The target is a GIY-YIG domain-containing protein from the Asgard group of archaea, and the sequence used may be just one domain of it.

Target sequence: MYFVYIIETEDGTYYTGMTNDLARRFQEHLSGNSKSAAYLKMHKPEYVVYMTECSTRADAMCLEQQLKKDYNLKMERIGPRRDIREVIDTELSYR

Its binding site spans strands, neighbouring helices and a few loop residues. The binder is a 120-residue nanobody.

Starting binder sequence: EVQLVESGGRLVRTGGSLRLSCAASGLTDSVLQTSWFRQAPGKEREVVADITRSGIFRWHADFVKGRFTISRDNAKNTVYLQMNSLKPEDTAVYYCARESYSRGIVTDHWGQGTQVTVSS

Numbering runs sequentially along each chain and follows no antibody scheme. All structures and changes in binding described here are predictions, with no measurement behind them.

Initially, the binder's CDR2 meets target strand residues F3, M51 and E53 and the helix carrying E91 and Y94. CDR3 reaches target Y50, T52, L63 and R77, while CDR1 also touches target T52. Each candidate makes one substitution in the running best, beginning with this design.

The I56->Y variant's engagement with the target likely intensifies. Isoleucine at this CDR2 position rests on target Y94, whereas tyrosine lies against target M1, F3 and E91 and hydrogen-bonds to E91. A ring with a polar tip plausibly suits this partly hydrophobic, partly acidic patch. Nearby, binder R53 and R58 gain contacts while F57 loses some. Y56 is carried forward.

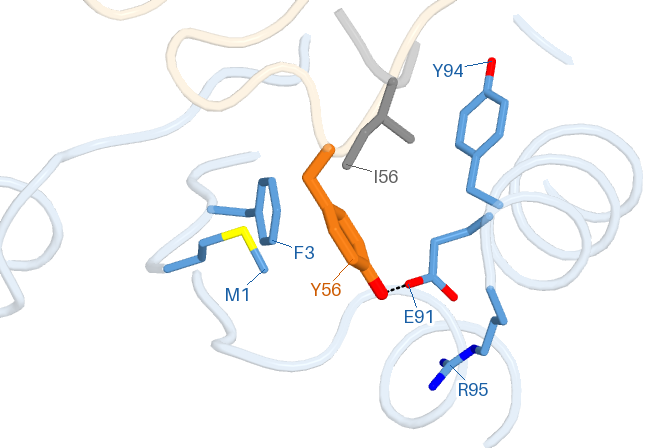
I56->Y with target M1, F3, E91 and Y94, showing the old side chain in gray, the new one in orange and target residues in blue. These views use one predicted model apiece and draw its polar contacts as dashes; some don't hold up in repeat predictions, and the text doesn't count them.

R53->P in CDR2, compared with the running best, produces much looser predicted binding. Arginine lies along target E53, C54 and S55, but proline reaches only E53. The shorter reach may be responsible, and proline's rigid backbone could also strain the loop.

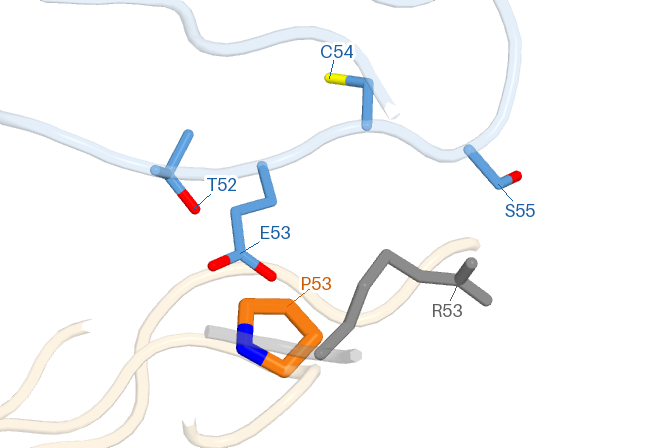
R53->P with target E53, C54 and S55.

In the presence of S54->A, modelled binding appears greatly diminished. This CDR2 serine holds target E53 through both backbone and side-chain hydrogen bonds. Alanine lacks the hydroxyl, a likely cause, although the variant has no reliable predicted arrangement in which to check this.

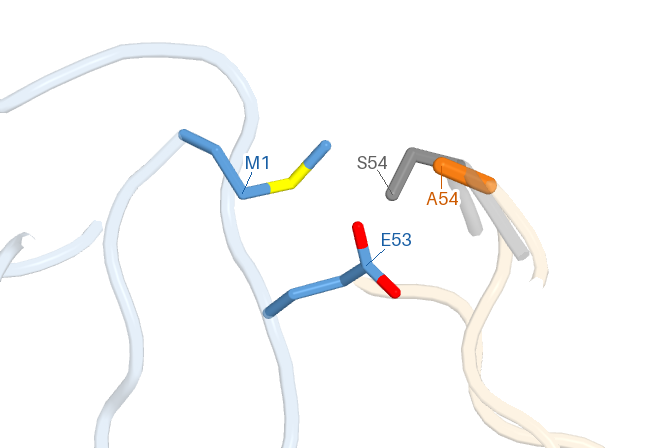
S54->A with target M1 and E53.

For the binder in complex with the target, Y101->R is predicted to be a strongly affinity-reducing change. The CDR3 tyrosine sits against target helix residues D59 and L63 and hydrogen-bonds to Q66. The arginine variant cannot be placed with confidence. Despite the acidic D59 nearby, a flexible, charged chain seems a poor replacement for the ring.

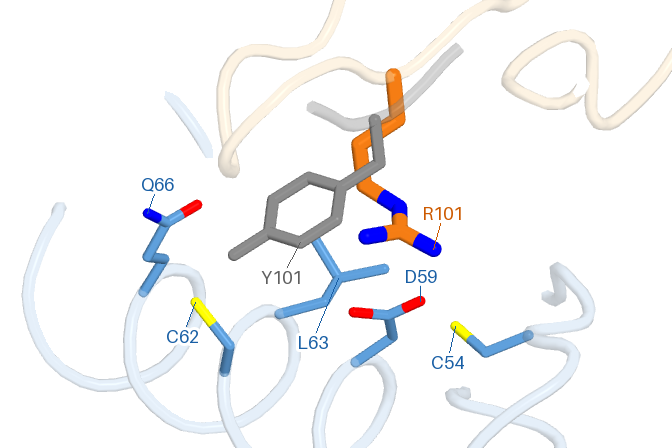
Y101->R with target D59, C62, L63 and Q66.

Here's my read on the prediction for Y101->I: probably a large loss in affinity. Isoleucine keeps target L63 and adds target T52, but gives up D59 and the bond to Q66. Contacts in CDR2 shift too. Hydrophobicity alone is apparently not enough here.

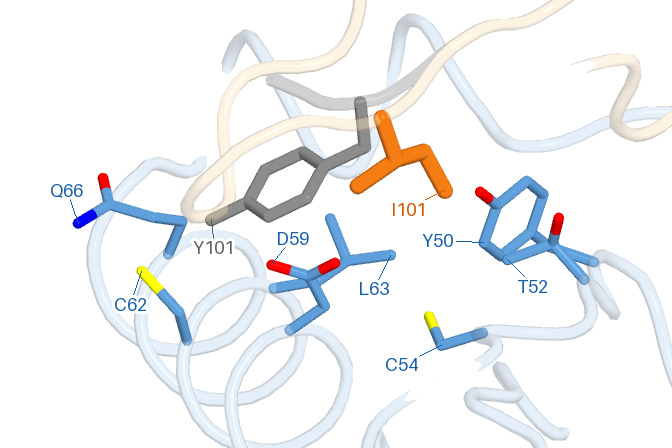
Y101->I with target T52, D59, L63 and Q66.

With R53->K, binding drops sharply, per the model. Lysine keeps the positive charge, touches target E53 and forms a backbone hydrogen bond with it, yet misses target C54 and S55. This suggests that arginine's length and flat tip supply something that charge alone cannot.

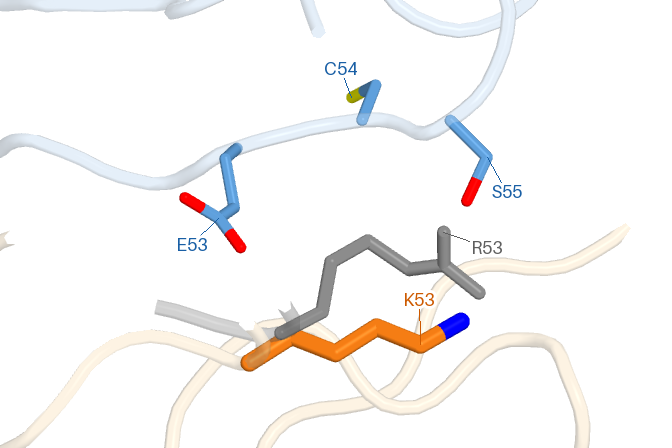
R53->K with target E53, C54 and S55.

The R53->N variant's predicted engagement with the target fades markedly. Asparagine only grazes target E53, and binder L32 loses touch with target C54. Proline, lysine and asparagine differ chemically but all forfeit arginine's contacts with target C54 and S55, which points to a shared cause.

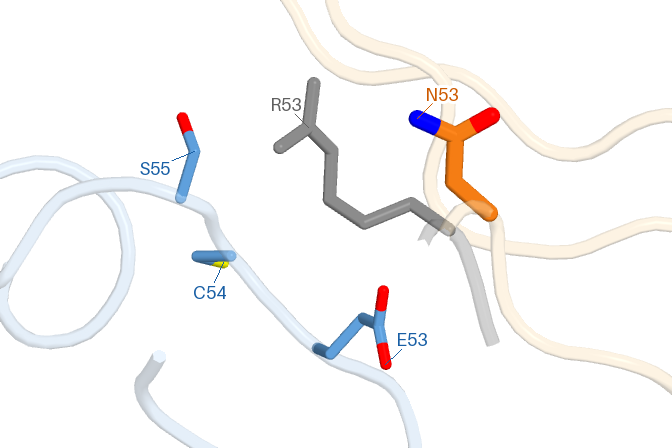
R53->N with target E53, C54 and S55.

R58->A in CDR2, compared with the running best, produces tighter predicted binding. Arginine leans on target Y94, whereas alanine makes a backbone hydrogen bond to it. Binder F57 gains contact with target E91 and Y94, and binder Q33 bonds to the backbone of target M51. Removing bulk may let the loop settle closer. A58 joins Y56 in the running best.

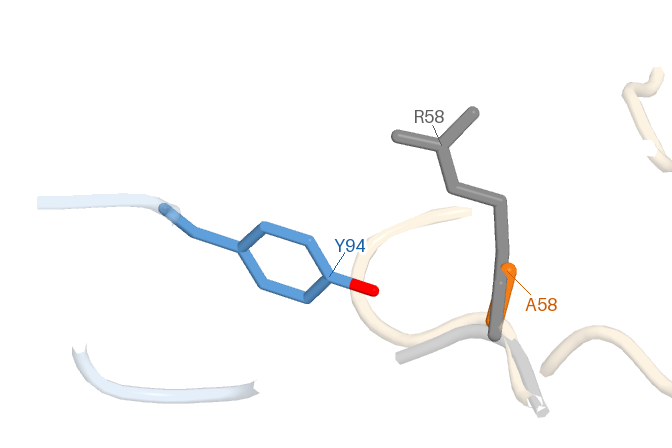
R58->A with target Y94.

In the presence of F57->M, computed binding appears essentially unaffected. The CDR2 phenylalanine nestles among target L22, M51, V87, T90, E91 and Y94. Methionine keeps all but V87, though binder A58 loses its bond to Y94. This largely hydrophobic pocket seems to accept a flexible nonpolar chain as well as a ring. F57 stays.

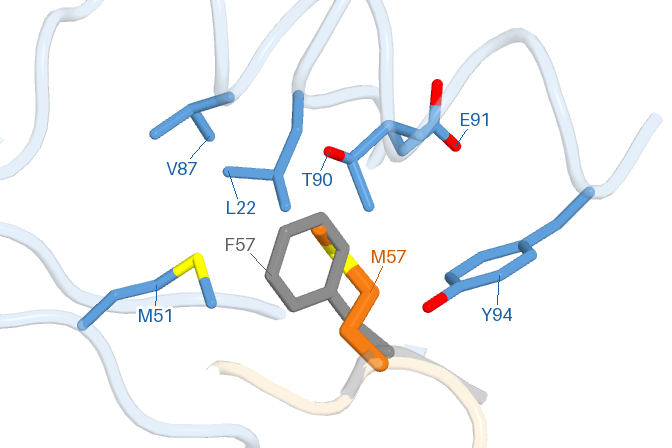
F57->M with target L22, M51, V87, T90, E91 and Y94.

In the modelled complex, Y101->W is a strongly affinity-reducing change. In the current running best, tyrosine touches only target L63, while tryptophan reaches D59 and C62 as well. However, binder Q33, R53 and Y56 lose their respective contacts with target M51, C54 and F3. The larger ring may gain local contact by unseating the other loops.

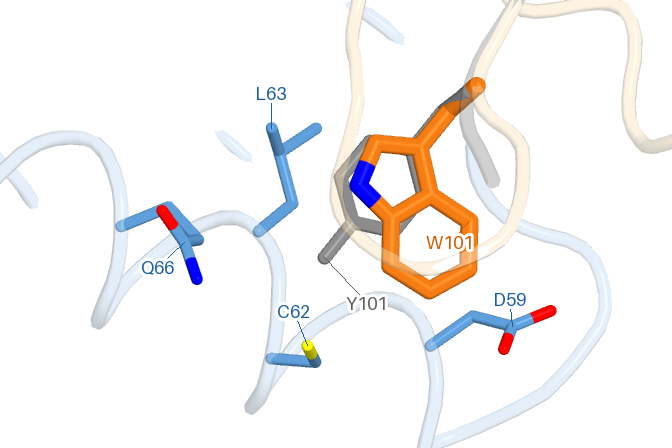
Y101->W with target D59, C62, L63 and Q66.

My read on A58->L is a probable large loss in predicted affinity. Alanine has its backbone bond to target Y94, while leucine yields no trustworthy complex. Crowding is a reasonable guess: alanine fits, flexible arginine can bend aside, and branched leucine perhaps cannot.

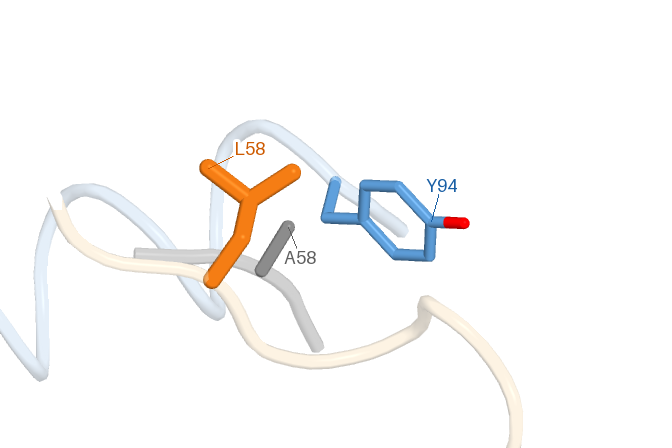
A58->L with target Y94.

With E99->L in CDR3, binding falls steeply, per the model. Glutamate hydrogen-bonds to target Y50 and T52 and forms a salt bridge with target R77. Leucine's side chain can do neither, which probably explains the result, though how this variant would sit is uncertain.

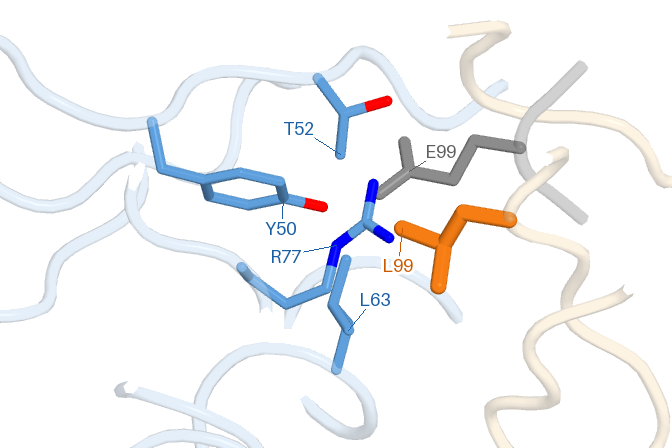
E99->L with target Y50, T52 and R77.

The binder T52->V variant's engagement with the target is predicted to intensify. This CDR2 threonine touches target E53 and hydrogen-bonds to it. Valine replaces the hydroxyl with a methyl, losing the bond but keeping the contact and adding target F3. Nonpolar packing may be worth more here than a hydrogen bond that must compete with water. V52 is carried forward with Y56 and A58.

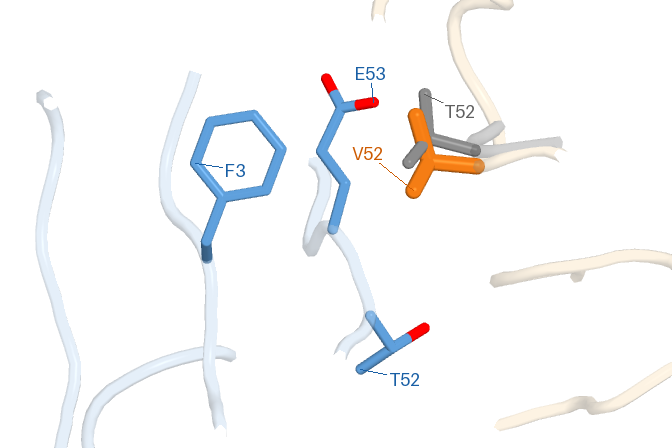
Binder T52->V with target F3, T52 and E53.

S54->H, set against the running best, produces far looser computed binding. Serine's hydrogen bonds to target E53 give way to a complex too uncertain to interpret. Histidine can form hydrogen bonds but is much larger, so together with alanine it suggests that this position needs both small size and a hydroxyl.

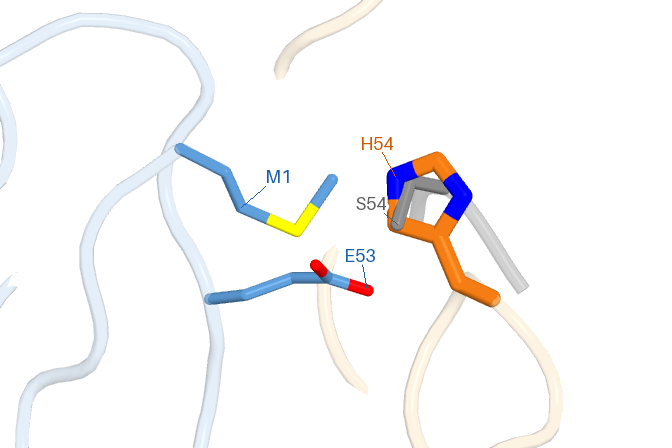
S54->H with target M1 and E53.

In the presence of Q33->Y in CDR1, predicted binding appears severely diminished. Glutamine hydrogen-bonds to the backbone of target M51, and no dependable placement emerges with tyrosine. A bulky ring may be unable to approach that strand as the slender amide does.

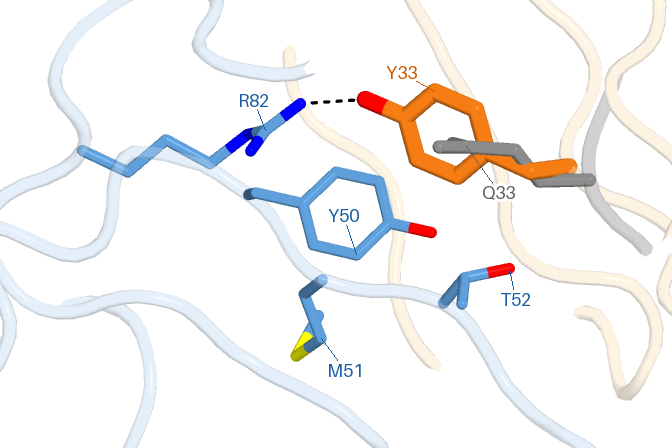
Q33->Y with target Y50, M51, T52 and R82.

Y56->I, which restores the starting residue, is predicted to be a strongly affinity-reducing change. Isoleucine still touches target M1, F3 and Y94, but loses both the packing and the hydrogen bond with E91. Binder F57 and A58 also let go of target Y94. Tyrosine therefore seems to help position its neighbours as well as making its own contacts.

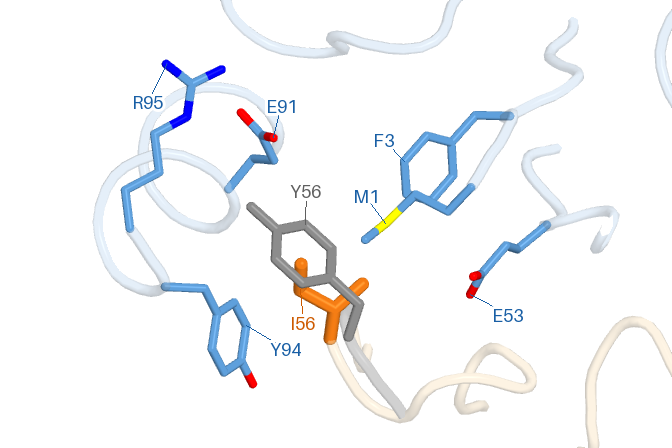
Y56->I with target M1, F3, E91 and Y94.

My read on I105->F is probably no real difference in predicted affinity. This CDR3 isoleucine has no consistent contact with the target, and phenylalanine merely brushes target Q66. Extra bulk at the margin seems to offer little, and I105 stays.

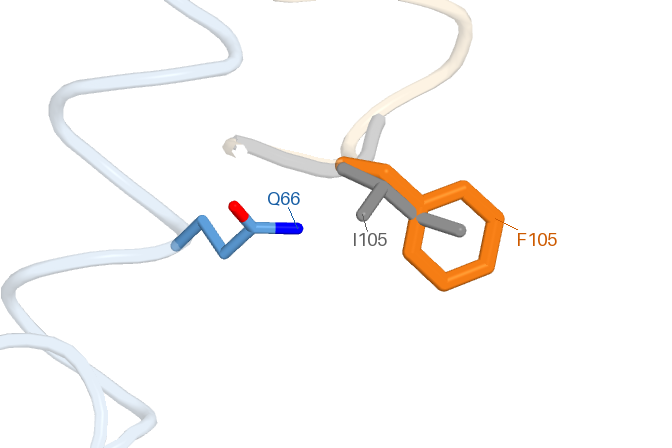
I105->F with target Q66.

The best design overall combines T52->V, I56->Y and R58->A, all in CDR2. It is predicted to bind far better than the starting design, and its interface is modelled with confidence.

Final binder sequence: EVQLVESGGRLVRTGGSLRLSCAASGLTDSVLQTSWFRQAPGKEREVVADIVRSGYFAWHADFVKGRFTISRDNAKNTVYLQMNSLKPEDTAVYYCARESYSRGIVTDHWGQGTQVTVSS

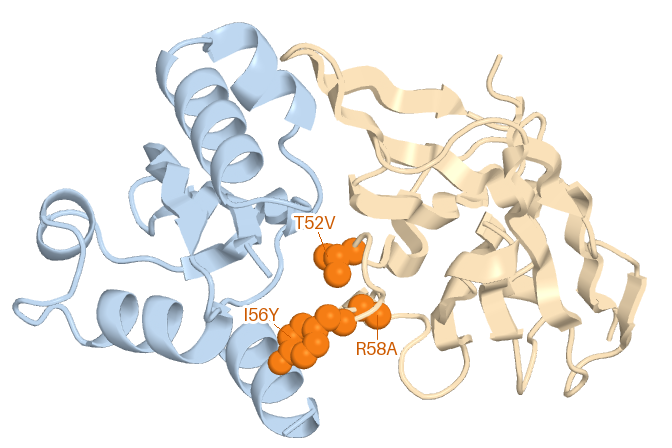
The whole final complex, with the target in pale blue, the binder in pale orange and the side chains from T52->V, I56->Y and R58->A as orange spheres.

The predictions favor a closely fitted CDR2. That means valine at binder position 52 beside target F3, arginine at 53 along target E53 to S55, and serine at 54 bonding to target E53. They also favor tyrosine at binder position 56 reaching target E91, phenylalanine or methionine at 57 in the hydrophobic pocket, and a small alanine at 58 beside target Y94. In the other loops, the preferred residues are glutamine at 33 for the backbone of target M51, glutamate at 99 for target Y50, T52 and R77, and tyrosine at 101 against the helix bearing target L63. Salt bridges from binder D50 to target R82 and binder D108 to target R77 persist, but no candidate tests them.

The predictions argue against adding bulk at binder positions 33, 54 or 58, and against removing the polar groups at 54, 56 or 99. Even seemingly conservative substitutions, lysine at 53 or tryptophan at 101, are expected to cost a great deal of affinity.